Mutating a nanobody against a Desulfofundulus DUF4351 protein

The target is a DUF4351 domain-containing protein from Desulfofundulus: MEGKIEARQEVICKYLARRFGVDSASVQEKVPQLTDMDVLDRVLEQLFAANTLEEARNIIWEELSQSSY

The starting nanobody, numbered sequentially rather than by an antibody scheme: QVQLQESGGGLVQAGGSLRLSCAASGRVRSYAYMGWFRQAPGKEREFVATILWLSGLTYYTDSVKGRFTISRDNAKNTVYLQMNSLKPDDTAVYYCAALRSIDDISSGGGTPAYWGQGTQVTVSS

Structure prediction before any mutation:
Amino acid sequence: MEGKIEARQEVICKYLARRFGVDSASVQEKVPQLTDMDVLDRVLEQLFAANTLEEARNIIWEELSQSSY
Amino acid sequence: QVQLQESGGGLVQAGGSLRLSCAASGRVRSYAYMGWFRQAPGKEREFVATILWLSGLTYYTDSVKGRFTISRDNAKNTVYLQMNSLKPDDTAVYYCAALRSIDDISSGGGTPAYWGQGTQVTVSS
Repeated sequence: MEGKIEARQEVICKYLARRFGVDSASVQEKVPQLTDMDVLDRVLEQLFAANTLEEARNIIWEELSQSSY
Repeated sequence: QVQLQESGGGLVQAGGSLRLSCAASGRVRSYAYMGWFRQAPGKEREFVATILWLSGLTYYTDSVKGRFTISRDNAKNTVYLQMNSLKPDDTAVYYCAALRSIDDISSGGGTPAYWGQGTQVTVSS
């Protein structure tokens, strides 16, 4: 389980870095907090449709805000 | 918790090279960054370099760009600092650190979540 979670987190962060460069660092900082497999799969699918860093940030922030409630 | 152990320090002539290692244990992967700081005698601890664990994206202080390279080996939970073209001004104790945010590299030092014990690097002229 933990290895599959880390692999998804790694793919998400490598995608963010490749696509958006250094400006994505603040978004990448939050990815370790996403530890649910279904959430990570959903984030990855949504990130492929995102066109800007702001869209990518909103995808991840939305999932983080749900963990607060 | 997280434990960090540096190795690879020593005495080297100016122009020489050293490779520092930082072996991490515990829940280190919950921290987004690993990095290196240094403290010269009589000076405050200063940021040197950091790497994002998951993506491999790197950041350096200006004085080491082009000379130092940070890298990681995820399988070994180990971070490296390759130091080339060393200068006497690089003489310091080098500390490995685990960080949650890039904001943790601010001057004044005490913000990283964990520190190693440090390894001495001495560059002779």

All structures and binding changes here are computational predictions, not laboratory observations.

Binding is evaluated for S101H in the binder's CDR3, and the mutation is predicted neither to help nor to hurt. The serine only grazes target E29, whereas histidine hydrogen-bonds to it. The new bond may do little more than repay the cost of taking both groups out of water. The starting design stays.

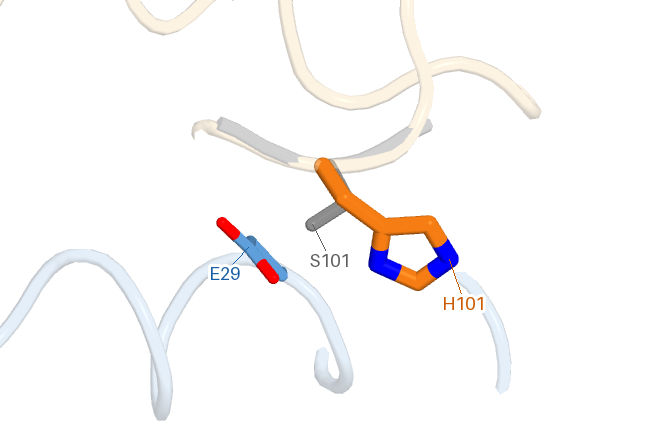
S101H beside target E29, with the old side chain gray, the new one orange and the target blue. The close-ups each come from a single predicted structure, whose polar contacts are dashed; the text follows the consensus of the predictions, so the two can differ.

With R29L in the binder's CDR1, predicted affinity roughly matches that of the best design so far. Arginine forms a salt bridge with target E6, and leucine rests against the same residue. Nonpolar contact apparently makes up for the lost charge pair, but nothing is gained and R29 stays.

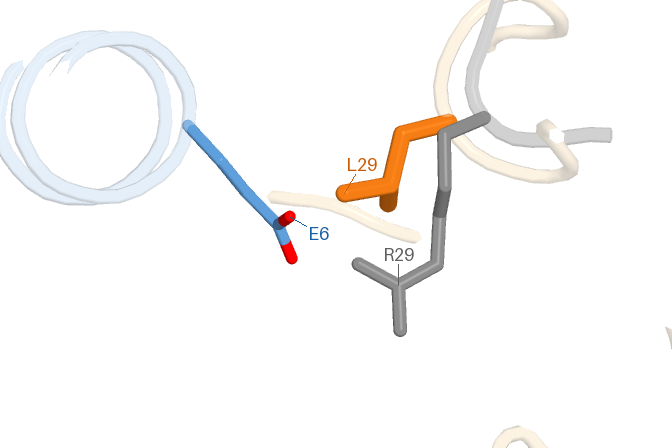
R29L beside target E6.

Carrying L57Y in CDR2, the binder forms a weaker predicted interaction than the best design so far. Leucine lies against V22 of the target, a natural pairing of aliphatic side chains. The larger, more polar tyrosine may fit poorly there, though the variant's placement is too uncertain to tell. L57 is retained.

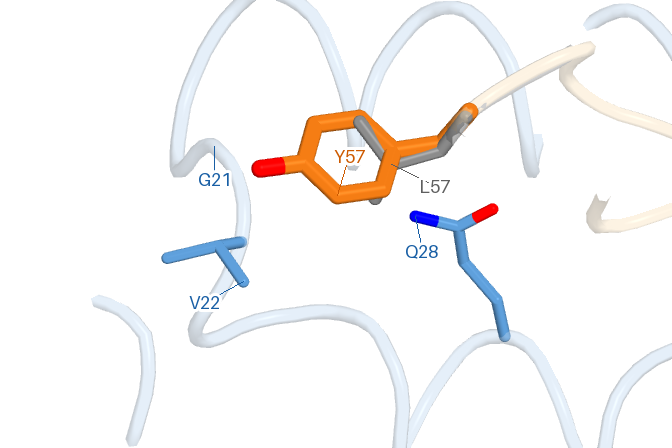
L57Y with target G21, V22 and Q28.

Computed for A32E in CDR1 together with S101E in CDR3: much weaker binding. Binder A32 sits against target E29, and S101 brushes it. The variant has no reliable bound arrangement and is dropped. Repulsion between the new glutamates and target E29 is a likely cause, but neither mutation can be blamed individually.

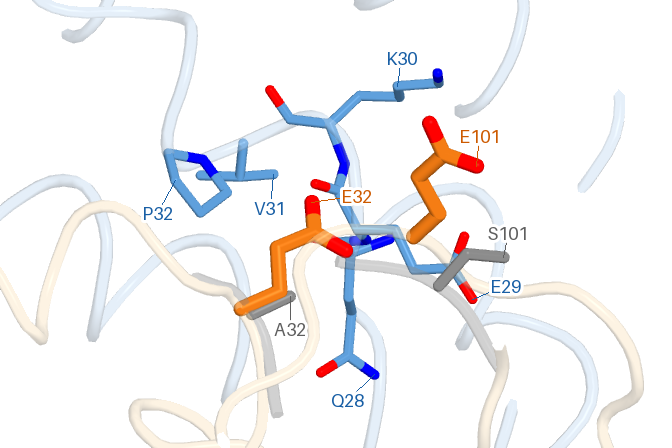
A32E and S101E laid onto the earlier design's pose, with target Q28, E29, K30, V31 and P32.

Between the best design so far and the I102F variant, neither is the clearly better predicted binder. This CDR3 position hydrogen-bonds to target E29 through its backbone both before and after, which probably explains why the side chain can change. I102 stays.

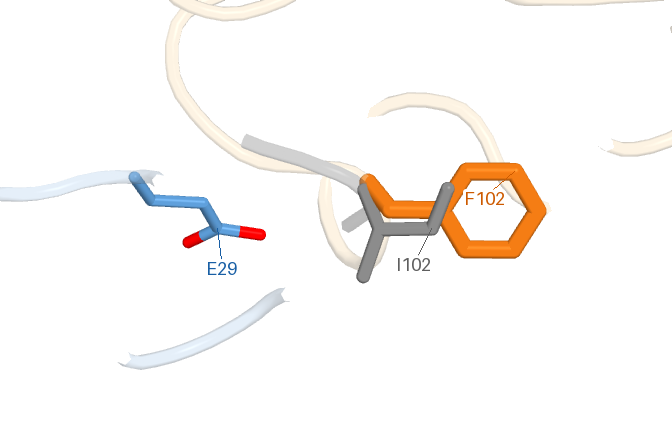
I102F beside target E29.

S55T in CDR2 is predicted to weaken binding greatly. Serine nestles against target C13 and hydrogen-bonds to target Q28. Threonine keeps the hydroxyl, yet the variant cannot be placed with confidence, suggesting that there is no room for an extra methyl group. S55 is kept.

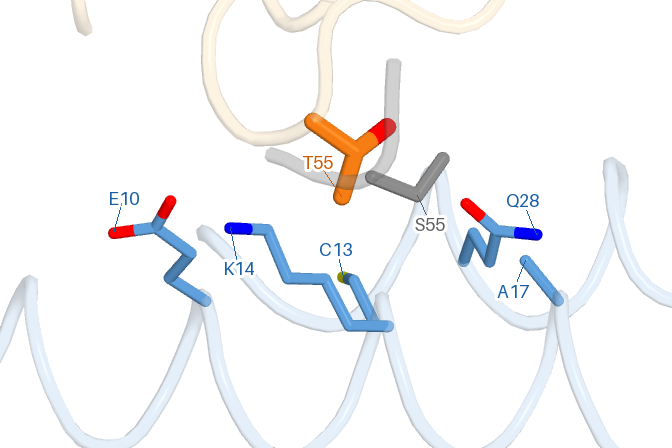
S55T with target E10, C13, K14, A17 and Q28.

Binding is evaluated for Y33F in CDR1, which hurts it badly in the prediction. Tyrosine both leans on target E29 and hydrogen-bonds to it. Phenylalanine lacks only the hydroxyl, and the variant's binding mode becomes uncertain, so that bond appears to be an anchor. Y33 remains.

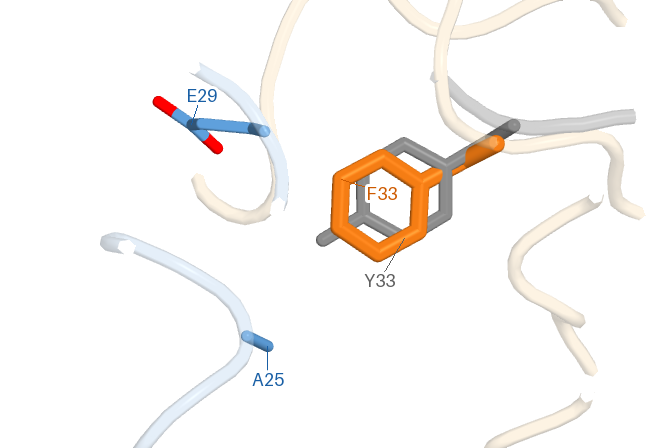
Y33F with target A25 and E29.

With L52A in the binder's CDR2, predicted affinity falls far below that of the best design so far. Leucine contacts target A25 and Q28, while the alanine variant finds no convincing position. A lone methyl probably leaves a gap against this helix. The mutation is discarded.

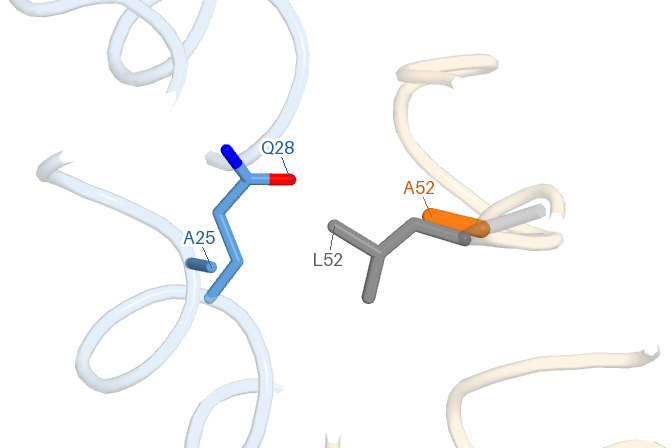
L52A with target A25 and Q28.

Carrying Y59F in CDR2, the binder forms a stronger predicted interaction than the best design so far. Tyrosine hydrogen-bonds to the backbone of target V22; phenylalanine gives up that bond and settles against target A25. This small nonpolar patch may suit a bare ring better than a hydroxyl that must shed its water. The same substitution thus has opposite effects at binder positions 33 and 59. Y59F is carried forward.

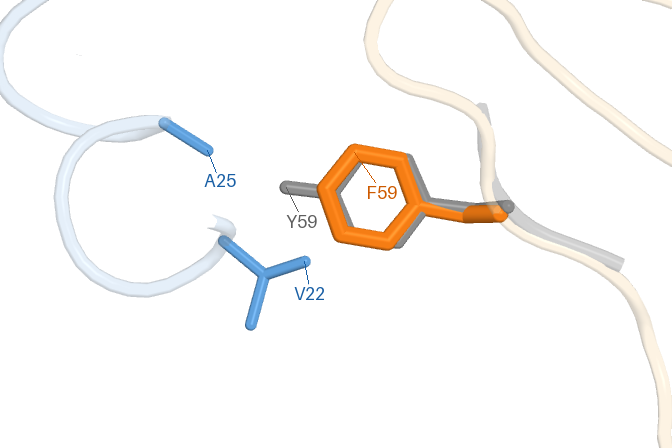
Y59F with target V22 and A25.

Computed for S30R in CDR1 together with I102L in CDR3: tighter binding. Binder position 30 only skims target P32 with either side chain, and position 102 keeps its backbone hydrogen bond to target E29. These contacts do not explain the gain, and neither mutation is tested alone. Both join Y59F in the best design so far.

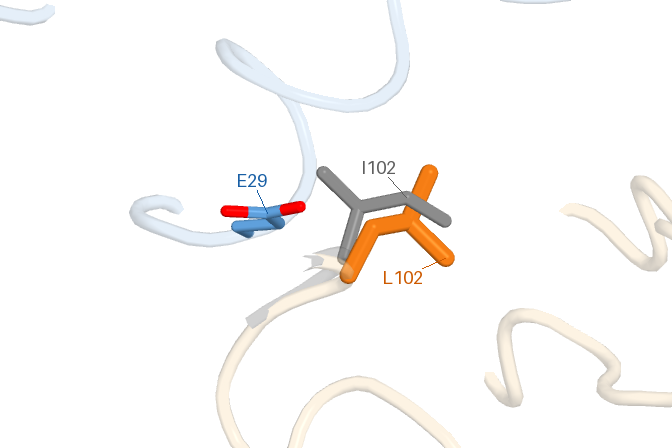
I102L beside target E29.

Between the updated best design so far and its S55T variant, the better predicted binder is the former, by a wide margin. Serine's contact with target C13 and hydrogen bond to target Q28 again give way to an ill-defined complex. Gains elsewhere do not seem to make room for a branched side chain, so S55 stays.

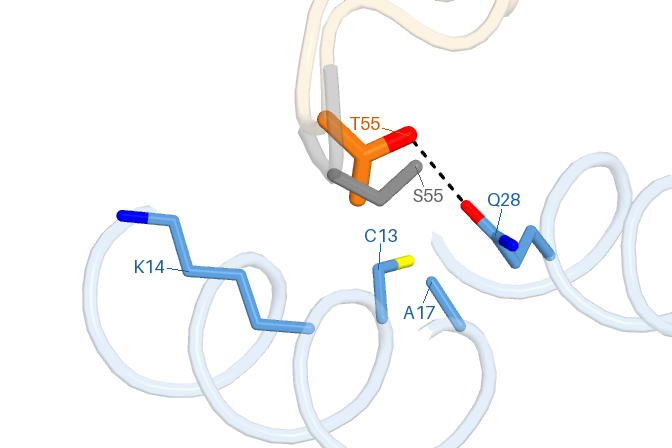
S55T with target C13, K14, A17 and Q28.

F59L sharply weakens predicted binding. In the best design so far, the binder's phenylalanine covers target V22 and A25, but leucine makes no lasting contact with the target. Binder R29 also stops resting against target E6. Hydrophobicity alone seems insufficient without the ring's reach and flat face. F59 is retained.

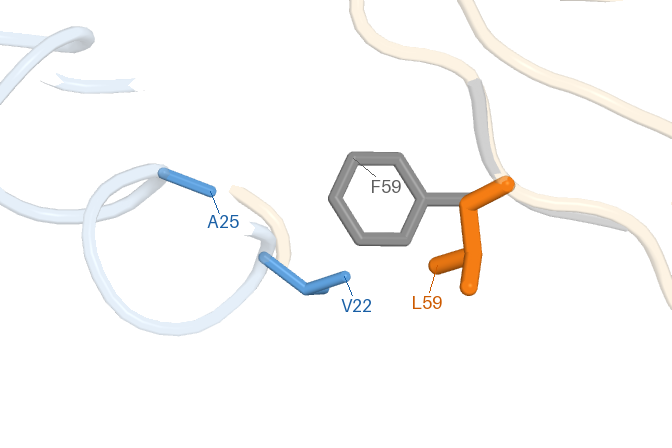
F59L with target V22 and A25.

Binding is evaluated for Y33M in CDR1 with R100E in CDR3, a pair predicted to hurt it severely. Methionine still touches target E29 but loses the tyrosine's hydrogen bond. Binder position 100 stays at the fringe of the same glutamate, now with a like charge. Elsewhere, binder L57 trades target A17 for A25, and binder R29 loses its packing against target E6. The missing bond and the charge reversal could each contribute, and neither mutation is kept.

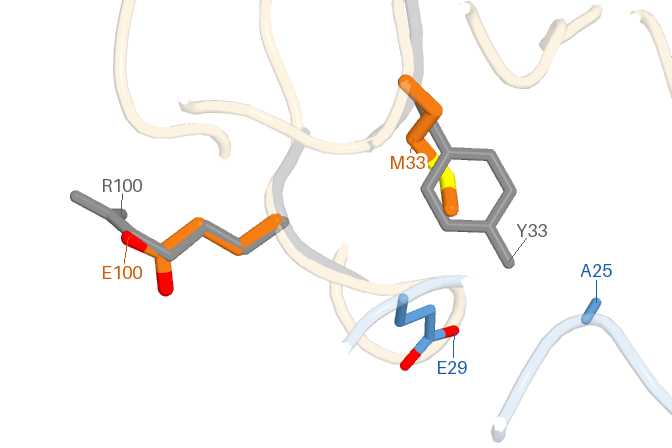
Y33M and R100E with target A25 and E29.

With L54V in the binder's CDR2, predicted affinity drops steeply relative to the best design so far. Leucine reaches among target Q9, E10, C13 and P32, spanning helical segments far apart in sequence. The variant yields no trustworthy complex, plausibly because valine is too short to fill that space and branches too near the backbone. L54 stays.

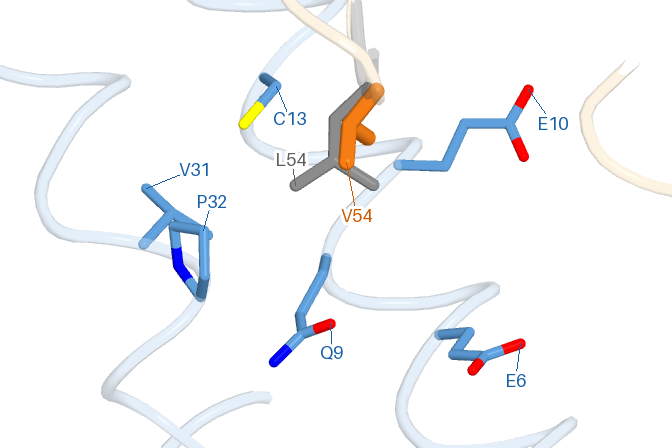
L54V with target E6, Q9, E10, C13, V31 and P32.

Carrying S55Y, the binder forms a far weaker predicted interaction than the best design so far. Where serine fits against target C13 and bonds to target Q28, tyrosine leaves the binding geometry unresolved. As with threonine, the likely problem is bulk, for which a hydroxyl does not compensate. The variant is set aside.

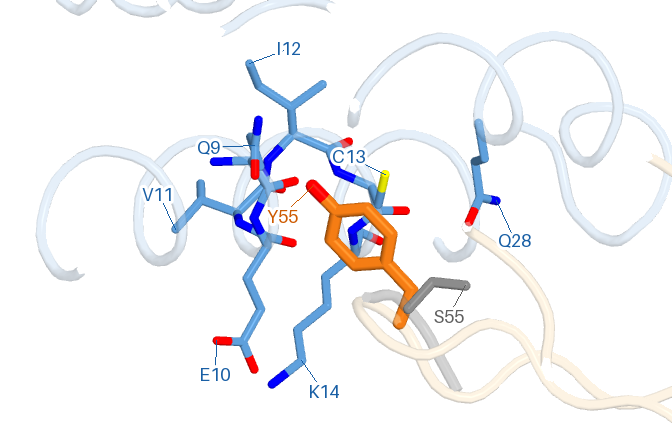
S55Y laid onto the earlier design's pose, with target Q9 through K14 and Q28.

Computed for L52H: much weaker binding. Histidine is closer to leucine in size than alanine is, yet no dependable arrangement replaces leucine's contacts with target A25 and Q28. Together, these substitutions suggest that the site needs both volume and an aliphatic character. L52 is kept.

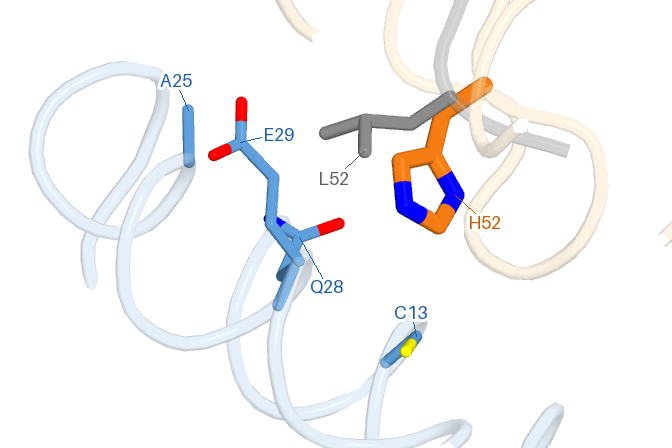
L52H with target C13, A25, Q28 and E29.

Of the best design so far and the F59G variant, the former is by far the better predicted binder. Removing the ring loses the contacts with target V22 and A25, and binder R29 no longer lies against target E6. Glycine may also loosen the backbone, but the similar result with leucine points to the missing ring. F59 remains.

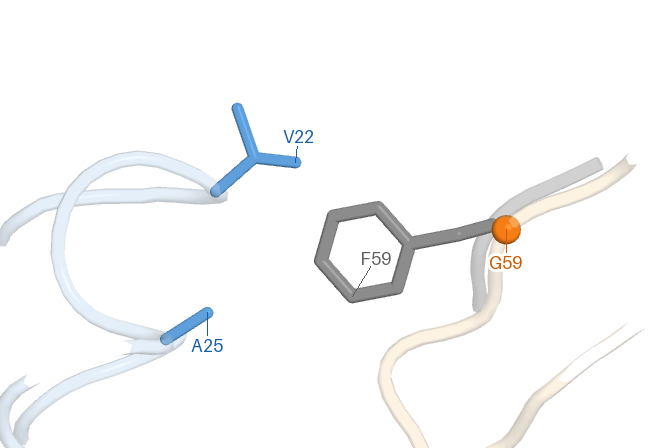
F59G with target V22 and A25.

W53R in CDR2 is predicted to strengthen binding. Tryptophan has no persistent partner on the target, whereas arginine forms a salt bridge with target E6. Binder R29 also gains a salt bridge with target E2. A long, positive side chain appears to complement this acidic stretch of helix, at a position with no steady contact to lose. W53R is carried forward.

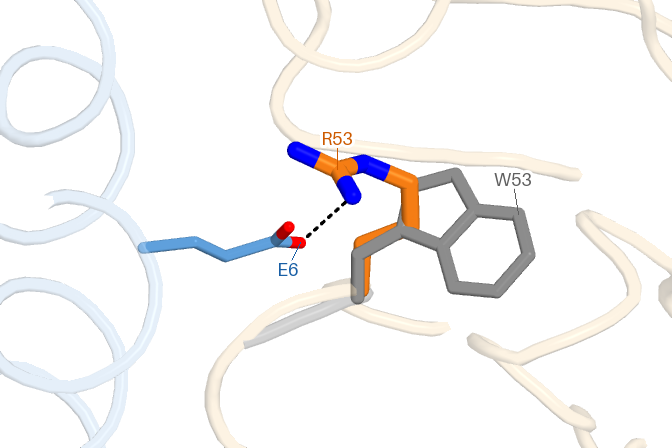
W53R beside target E6.

Binding is evaluated for Y31F in CDR1, which makes little predicted difference either way. Neither ring holds a stable contact with the target, so the hydroxyl probably has no role at the interface. Y31 stays.

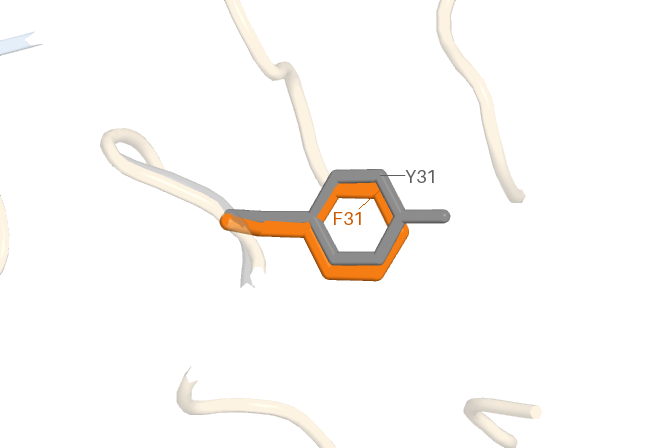
Y31F, with no target residue close enough to be drawn.

The best design overall carries S30R, W53R, Y59F and I102L: QVQLQESGGGLVQAGGSLRLSCAASGRVRRYAYMGWFRQAPGKEREFVATILRLSGLTFYTDSVKGRFTISRDNAKNTVYLQMNSLKPDDTAVYYCAALRSLDDISSGGGTPAYWGQGTQVTVSS

It is predicted to bind far better than the starting nanobody, with moderate confidence in the modelled interface.

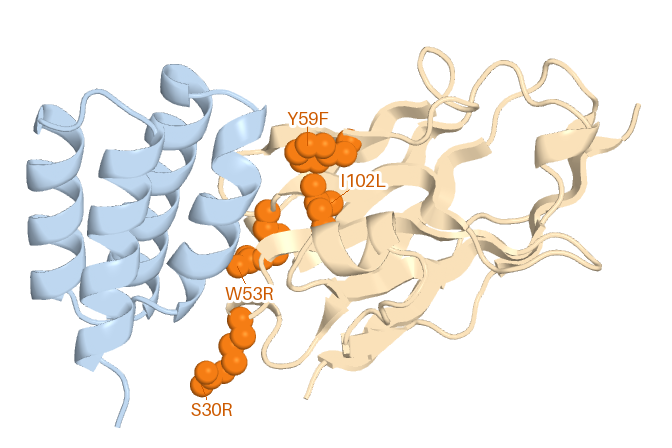
The whole final complex, with the target pale blue, the binder pale orange and the side chains of S30R, W53R, Y59F and I102L as orange spheres.

The predictions favor a binder whose CDR2 fits closely against the target's helices. That means leucine at 52 against target A25 and Q28, leucine at 54 among target Q9, E10, C13 and P32, and leucine at 57 against target A17 and V22. A small serine is preferred at binder position 55, beside target C13 and Q28. At binder position 59, by target V22 and A25, phenylalanine does better than tyrosine and far better than leucine or glycine.

Around this core, the predictions favor hydrogen-bond donors and positive charge facing the target's glutamates. Target E29 accepts hydrogen bonds from binder Y33, S101 and the backbone of L102, with binder A32 alongside, and the tyrosine hydroxyl appears especially valuable. Target E6 pairs with binder R53 and R29, and the latter also reaches target E2, although leucine is tolerated at 29 in the starting design. Binder R30 and L102 are supported only as a pair.

The changes to avoid in the binder are shortening L52 or L54, putting histidine at 52 or tyrosine at 57, enlarging S55, and removing the Y33 hydroxyl or the F59 ring. Adding acidic residues near target E29 also looks unfavorable, though that inference rests on variants with paired mutations.